Designing a minibinder for a SiaC family protein

The target was a SiaC family regulatory phosphoprotein domain-containing protein from the Bacteroidota/Chlorobiota group.

Target sequence: MYPEPIIIEPASKTPEIIFDKENNIFQIRGRSITENAFEYYEPVKYWLTEYLKNPNKQTKLVLNFDYLNSSSLIQISHIIALLEKSFKKGANILLVWQYEEGDELIENTGIELNLISHIPFVTEIFKNEDFEKFDFDF

Starting binder sequence: NTVEKAKKLAKESKEAFIKFMKEFLEENGVEFPKEFEDKTKKVKLDDLLFFFTEVIEIMGEESSEDAAKLISIGLKLQVAEAEAEQQ

Predicted complex (target, then binder):
């Protein structure tokens, strides 16, 4: 199915990405602190541009950041702008911003992005209990 | 335009550019982040200028209120970045 899924494994400074039209999965999860955010997100924005030519009946983009730098914020703003363009053409778009309880910086980032976004946009608490169980026997 | 003025002031000094950013935010009804105001020494001028000009270019001149809001978000993130690097 065109476009083919884009699946990027997480790394030390870059998040996990799963954009899959056939299974209707659109998520970015983890830490986005790369200095080269433009290069990292360029293929993701290209994929999204192609997908939005013929979007699914519903597109729910889940954003779940542990850390977000300002270079990545710029790229997320471009992604939101792509979604807005599609939404104005009648596509069914929802952005879900997830944050850990107590992460005021990520929580407030989502609240403020919602205020300037022109698509359906919700913020919700993400429980991080499973990550604590995976902490790190090195 | 706003980008050209920002670049000109940044060539004069970091302080002139930060004052310009503060005026831009306040003229658009956005409070300048106190977290950033106390910690301006921790963030490089080139990073500030690049971020500011990119946001203006994304939002365009007709969306200056939204640009100001996004700039405010980014300034808070840049402080957090700088503090993590100084560990």
């Amino acid at each position: 199915m065109y476009p083919e899924p884009i699946i990027i494994e997480p790394a030390s400074k870059t998040p996990e990405i799963i954009f899959d039209k056939e299974n209707n999965i659109f998520q970015i999860r983890g830490r986005s602190i790369t200095e080269n955010a433009f290069e990292y997100y360029e293929p993701v924005k290209y994929w999204l541009t192609e997908y939005l030519k013929n979007p699914n009946k519903q597109t729910k983009l889940v954003l779940n950041f542990d850390y977000l730098n300002s270079s990545s914020l710029i790229q997320i703003s471009h992604i939101i702008a792509l979604l807005e363009k599609s939404f104005k053409k009648g596509a069914n778009i929802l952005l879900v911003w997830q944050y850990e309880e107590g992460d005021e910086l990520i929580e407030n980032t989502g609240i403020e992005l919602n205020l300037i976004s022109h698509i359906p946009f919700v913020t919700e608490i993400f429980k991080n209990e499973d990550f604590e169980k995976f902490d790190f026997d090195f | 335009n706003t980008v050209e003025k920002a670049k000109k002031l940044a060539k004069e000094s970091k302080e002139a550019f930060i004052k310009f950013m503060k005026e831009f935010l306040e003229e658009n009804g956005v409070e300048f982040p106190k977290e950033f105001e106390d910690k301006t020494k921790k963030v490089k001028l080139d990073d500030l200028l690049f971020f500011f000009t990119e946001v203006i270019e994304i939002m365009g001149e007709e969306s200056s209120e939204d640009a100001a809001k996004l700039i405010s978000i980014g300034l808070k993130l840049q402080v957090a970045e700088a503090e993590a690097e100084q560990q």

All structures and outcomes described here were predicted by a structural model, and none was verified by measurement.

Round 1. The binder substitutions L70F and I73V gave a much lower predicted affinity than the starting design, the first baseline. Binder L70 had rested against target L73 and I116, and phenylalanine also reached target S77 and L113. At binder position 73, the shorter valine kept target L73, T109 and E112 but lost L113. The ring may have crowded this largely hydrophobic patch, or the valine may have underfilled it.

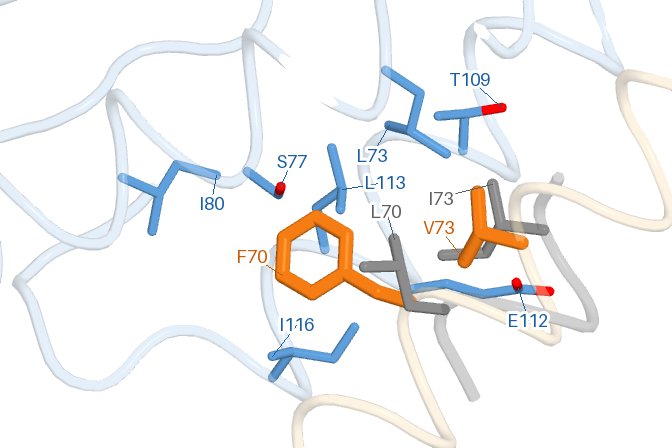
Binder L70F and I73V near target L73, L113 and I116, with old side chains gray, new ones orange and target residues blue. Here and below, any dashes link polar atoms that lie close in one sampled model; the discussion ignores those that don't recur across predictions.

Round 2. With E54P and E85Q, predicted affinity was about the same, and the baseline stayed. Proline touched target I74, as binder E54 had. Glutamine removed the negative charge that binder E85 had placed near target E35, but made no lasting contact itself. Relieving that repulsion either mattered little or was offset by putting proline in a helix.

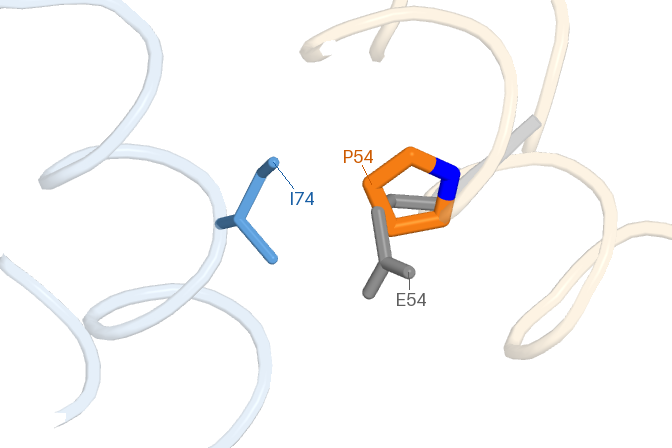
Binder E54P beside target I74.

Round 3. L77P and E81I made predicted affinity far lower. Binder L77 had lain against target L68, L73 and L105, while binder E81 touched target N69 and hydrogen-bonded to the backbone of target S70. The model could not place the variant reliably, so its contacts were unknown. Proline lacks the backbone NH that a helix needs and may have distorted this one, and isoleucine could not supply glutamate's hydrogen bond.

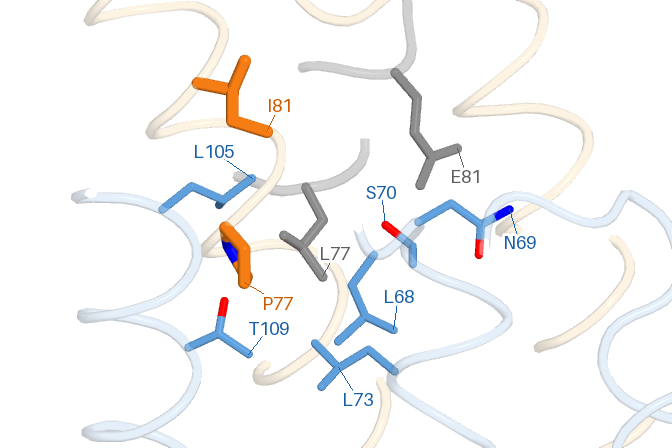
Binder L77P and E81I with target L68, N69, S70, L73 and L105.

Round 4. Predicted affinity was lower with I73T and A80R. The small, polar threonine kept only target T109 among isoleucine's partners. Binder A80 had only grazed target L105, whereas arginine lay against target Y67 and L105, formed a salt bridge with target D103 and hydrogen-bonded to the backbone of target D66. Meanwhile, binder D66, K69 and L70 all lost target I116. The new polar contacts apparently did not repay the lost hydrophobic ones.

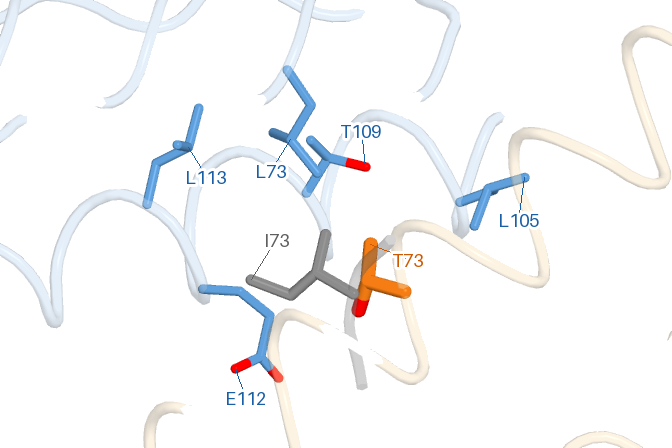
Binder I73T among target L73, T109, E112 and L113.

Round 5. I58V with I73R led to a much lower predicted affinity. Binder I58 had leaned on target H78, but valine only brushed target I74 and S77. Arginine at binder position 73 gained target N108 and a salt bridge to target E112, yet lost target L113, and binder L77 lost target L68. A charge may have been a poor replacement for a snug aliphatic side chain, though the shortening at 58 could also have contributed.

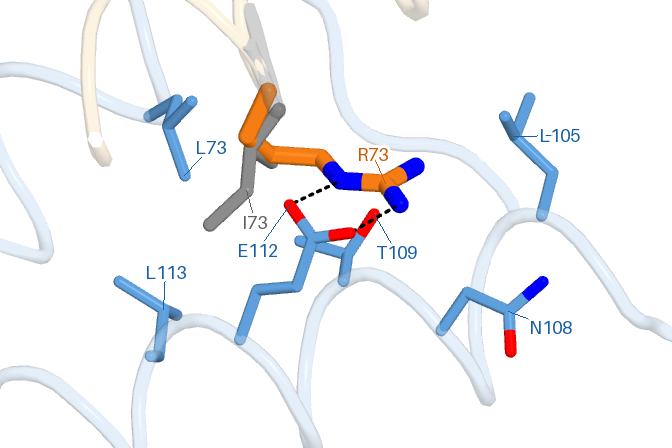
Binder I73R with target L73, N108, T109, E112 and L113.

Round 6. K69R and Q78M left predicted affinity essentially unchanged, and neither was kept. Arginine lay against target I116 as lysine had. Methionine still touched target S70 but could not make the hydrogen bond formed by binder Q78, which suggested that this bond was dispensable.

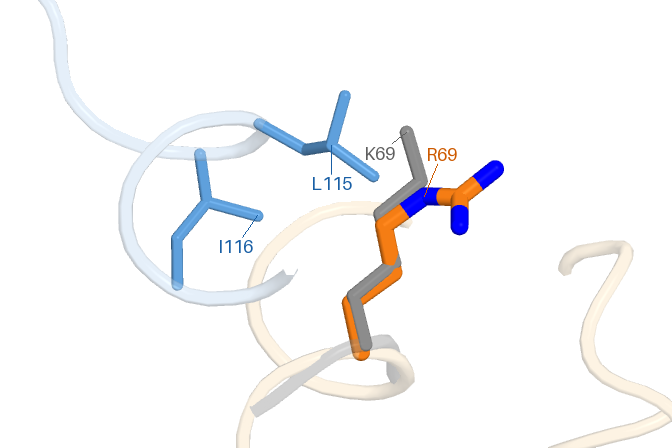
Binder K69R beside target L115 and I116.

Round 7. For M59K together with K69R, predicted affinity was higher, and this design became the baseline. Binder M59 had just skimmed target I116, and lysine did the same while also approaching target E84. Binder R69 kept its position's contact with target I116, and binder D66 gained a hydrogen bond to target H118. Since K69R had brought no gain in round 6, a positive charge near target E84 was a plausible explanation, but neither substitution was tested alone.

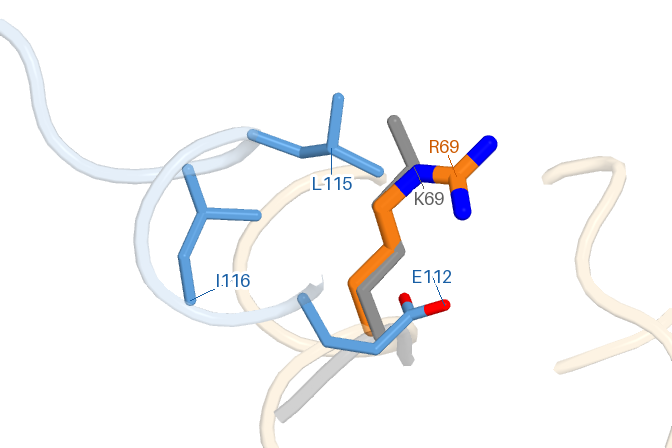
Binder K69R with target E112, L115 and I116.

Round 8. F51H and V55A gave a higher predicted affinity, and both joined M59K and K69R in the baseline. Histidine kept phenylalanine's contacts with target S70 and I74 but gave up target L73. Alanine lightly touched target I74, where binder V55 had had no consistent partner. Binder I58 now also met target I74 and S77, and binder K59 settled against target I116. The smaller side chains may have let this helix sit closer to the target.

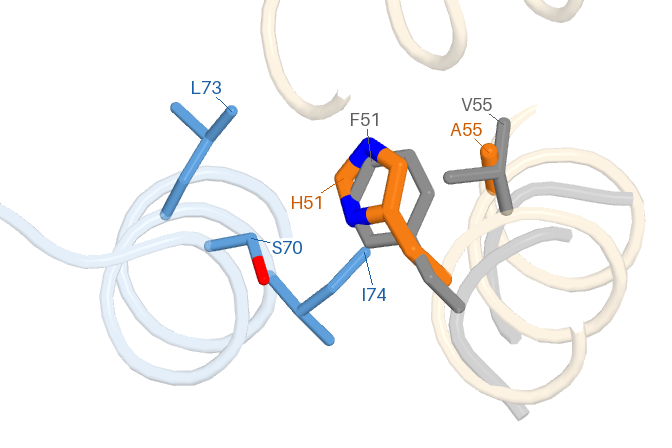
Binder F51H and V55A facing target S70, L73 and I74.

Round 9. Predicted affinity was much lower after L70M and L77G. Methionine at binder position 70 kept target I116 but traded target L73 for S77. Glycine abandoned target L68, L73 and L105 and only grazed S70. The binder shifted, and although its K59 formed a salt bridge with target E84, its I58 lost target I74 and S77. Removing leucine's side chain probably left a hydrophobic gap, and glycine also tends to weaken helices.

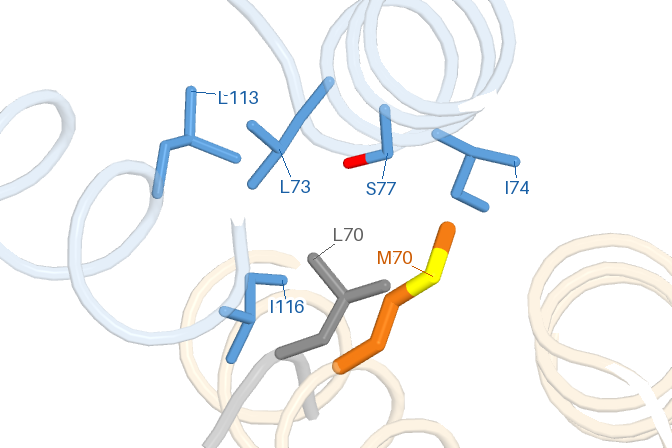
Binder L70M near target L73, S77 and I116.

Round 10. The pair I73N and L77S also had a far lower predicted affinity than the baseline. Asparagine stayed against target L73, T109 and E112 but lost L113. The binder's new serine made only glancing contact with target L68, N69 and S70, and binder K76 lost its salt bridge to target E112. Small polar groups presumably covered the target's leucines poorly.

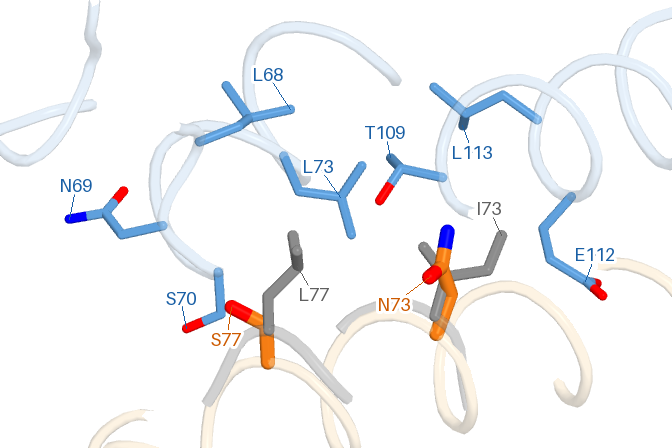
Binder I73N and L77S with target L68, S70, L73, T109 and L113.

Round 11. E54W and L70Y produced a much lower predicted affinity. Tryptophan added target H78 to glutamate's contact with target I74. Tyrosine kept target L73 and hydrogen-bonded to target S77 and the backbone of target I74, but lost target I116. Binder H51 and I58 both came away from target I74. The large rings may have made their own contacts at the expense of their neighbors' fit.

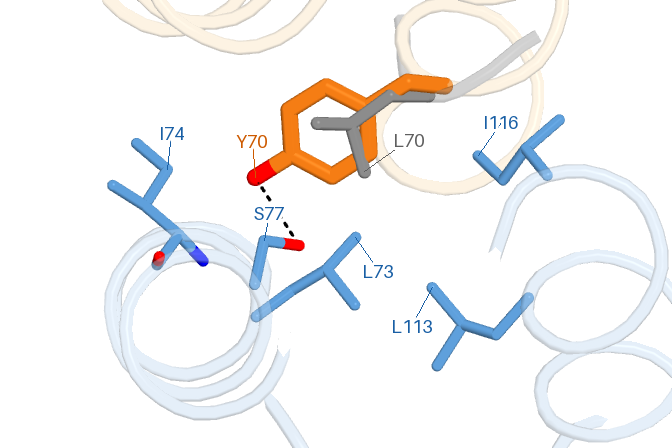
Binder L70Y among target L73, I74, S77 and I116.

Round 12. With A55M and I58K, predicted affinity was far lower. Methionine pressed against target I74 more fully than alanine had. Binder I58 had covered target I74, S77 and H78, whereas lysine scarcely reached H78. Binder H51 lost target I74, and binder K59 lost both its contact with target I116 and its hydrogen bond to that residue's backbone. Added bulk at 55, a charge at 58, or both may have undone the close fit of round 8.

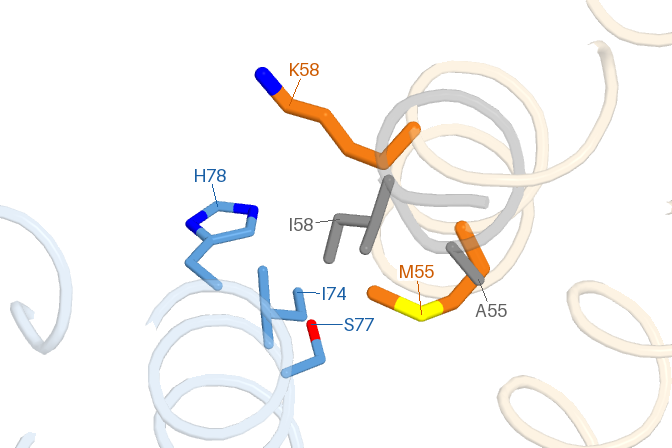
Binder A55M and I58K beside target I74, S77 and H78.

Round 13. H51A and R69V made no appreciable difference to predicted affinity, so the baseline stood. Alanine only brushed target S70 and I74, which histidine had contacted properly. Valine kept target I116 but lost arginine's contact with target L115, and binder Q78 lost its hydrogen bond to target S70. Neither a ring at binder position 51 nor a positive charge at 69 appeared essential.

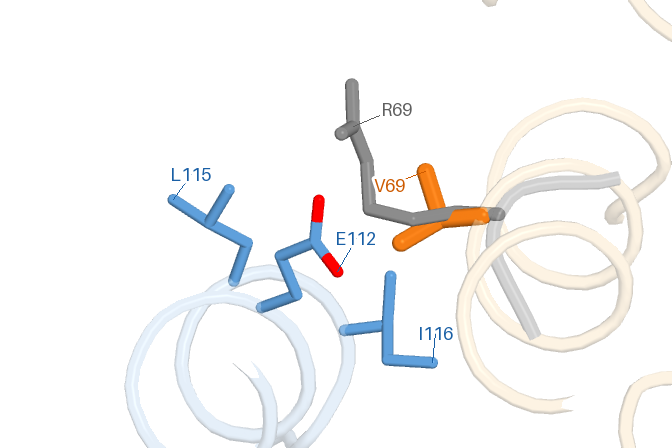
Binder R69V near target L115 and I116.

Round 14. L77E and E81Q resulted in lower predicted affinity. Glutamate at binder position 77 left target L68, L73 and L105, instead touching target N69 and hydrogen-bonding to target Y67 and the backbone of target S70. Binder E81 had made only slight contact with target N69 in this baseline, and glutamine had no stable partner. The hydrogen bonds seemed a poor exchange for covering the target's leucines.

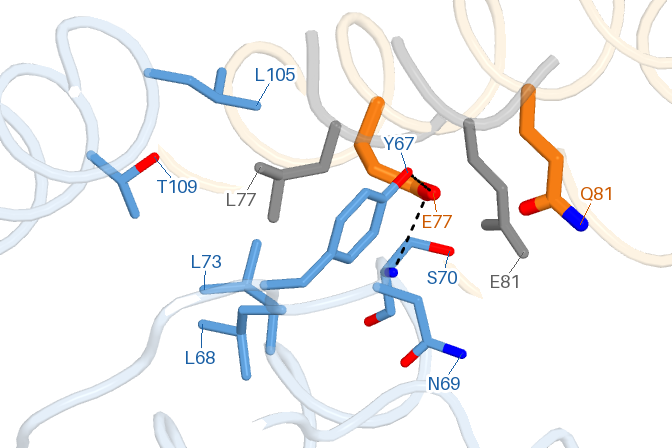
Binder L77E and E81Q with target Y67, L68, N69, S70, L73 and L105.

Round 15. Predicted affinity was lower for H51Y with I58R. Tyrosine touched target S70 and I74, just as histidine had. Arginine kept target S77 and H78, reached target A81 and hydrogen-bonded to the backbone of target S77, but lost target I74. Binder I73 also lost target L113. Like valine and lysine before it, arginine may have fitted position 58 less well than isoleucine, though the larger ring at 51 could have shared the blame.

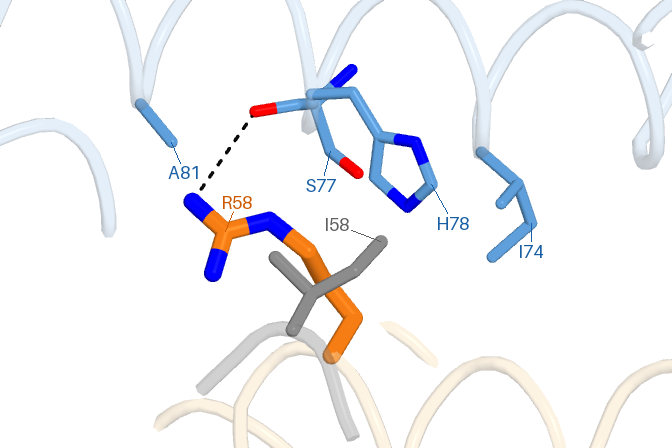
Binder I58R against target I74, S77, H78 and A81.

Round 16. A55M, this time paired with L77A, gave a lower predicted affinity. Methionine reached target L73 and I74, where alanine had only skimmed I74. Alanine at binder position 77 touched target S70 in place of the leucine cluster. Binder I58 lost target I74, and binder L70 lost target L73. Alanine favors helices, so any cost at 77 more likely came from missing side-chain bulk than from a weakened backbone.

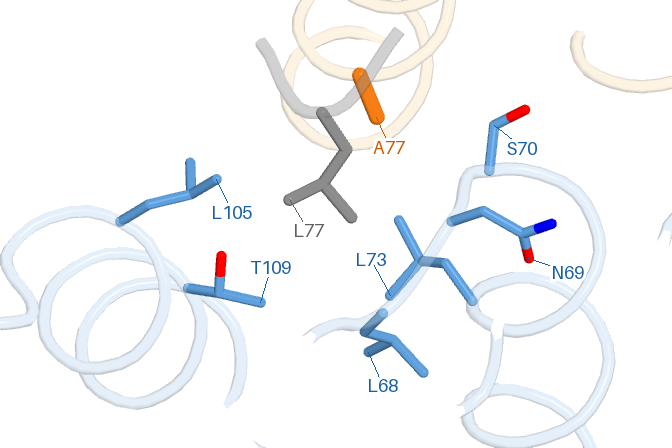
Binder L77A with target L68, S70, L73 and L105.

Round 17. The design carrying K76Q and L77F had a lower predicted affinity. Glutamine gave up binder K76's salt bridge to target E112 and only grazed target L105 and E112. Phenylalanine kept target L68, L73 and L105 and added N69, S70 and T109. However, binder L70 lost target L73, and binder Q78 lost its hydrogen bond to target S70. The ring may have been too large, or the missing salt bridge may have outweighed its extra contacts.

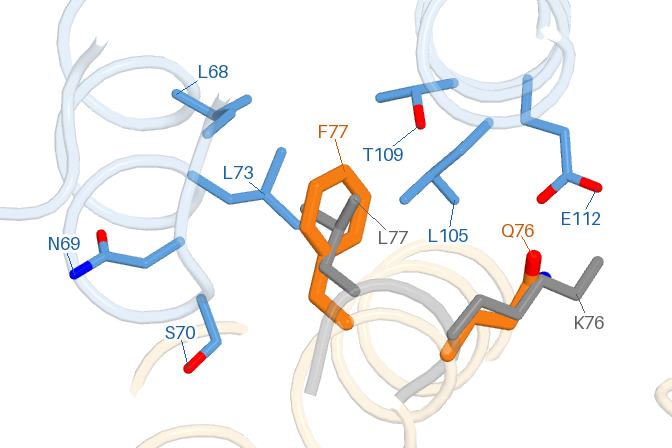
Binder K76Q and L77F with target L68, L73, L105, T109 and E112.

Round 18. R69E and E81D made predicted affinity much lower. Binder R69 had rested on target L115 and I116, and binder E81 had lightly touched target N69. The variant's placement was too uncertain for contacts to explain the result. Since lysine, arginine and valine had all been tolerated at binder position 69, repulsion from target E112 was one possibility. Aspartate's weaker preference for helices was another.

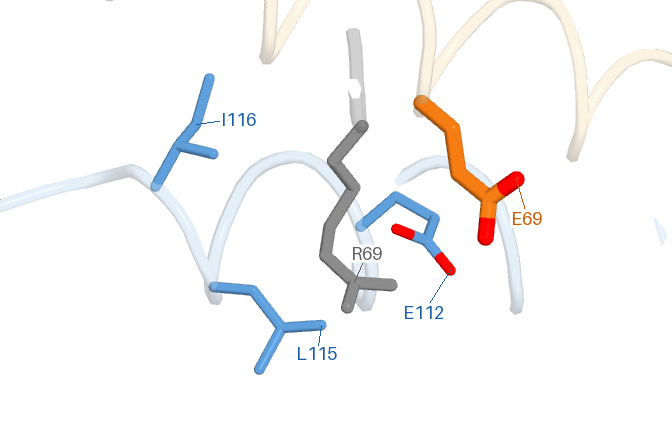
Binder R69E near target E112, L115 and I116.

The best design was the baseline from round 8, carrying F51H, V55A, M59K and K69R. Its interface was modelled with confidence, and its predicted affinity was much higher than that of the starting design.

Final binder sequence: NTVEKAKKLAKESKEAFIKFMKEFLEENGVEFPKEFEDKTKKVKLDDLLFHFTEAIEIKGEESSEDAARLISIGLKLQVAEAEAEQQ

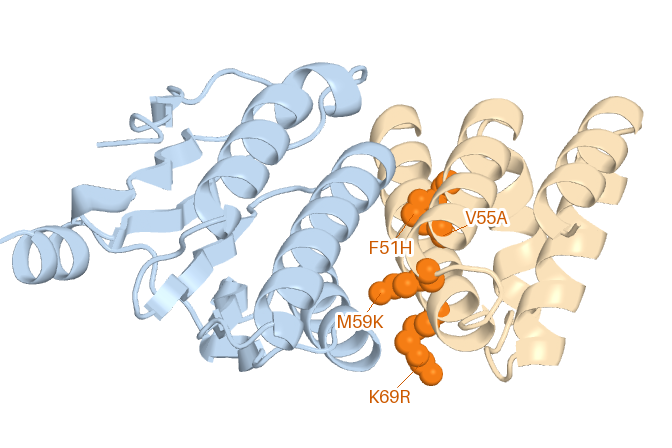
The final complex, with the target pale blue, the binder pale orange and side chains that differ from the start as orange spheres.

The predictions favored medium-sized aliphatic side chains at the heart of this interface. On one binder helix, L70 covered target L73 and I116, I73 met target L73, T109, E112 and L113, and L77 fitted against target L68, L73 and L105. On the neighboring helix, binder I58 covered target I74, S77 and H78. Every design that altered one of these positions had lower predicted affinity, although substitutions always came in pairs and their individual costs remained uncertain.

Around that core, the predictions favored histidine at binder position 51 together with alanine at 55, near target I74, and lysine at 59 together with arginine at 69, near target I116. The best design also had binder D66 hydrogen-bonded to target H118 and binder K76 paired with target E112. Binder positions 51, 54, 69, 78 and 85 tolerated some variation. The predictions argued against shrinking the core side chains, replacing them with rings, charges or polar groups, or putting proline or glycine at 77, and more tentatively against bulk at 55 and a negative charge at 69. New hydrogen bonds and salt bridges did not rescue designs that had disturbed the hydrophobic fit.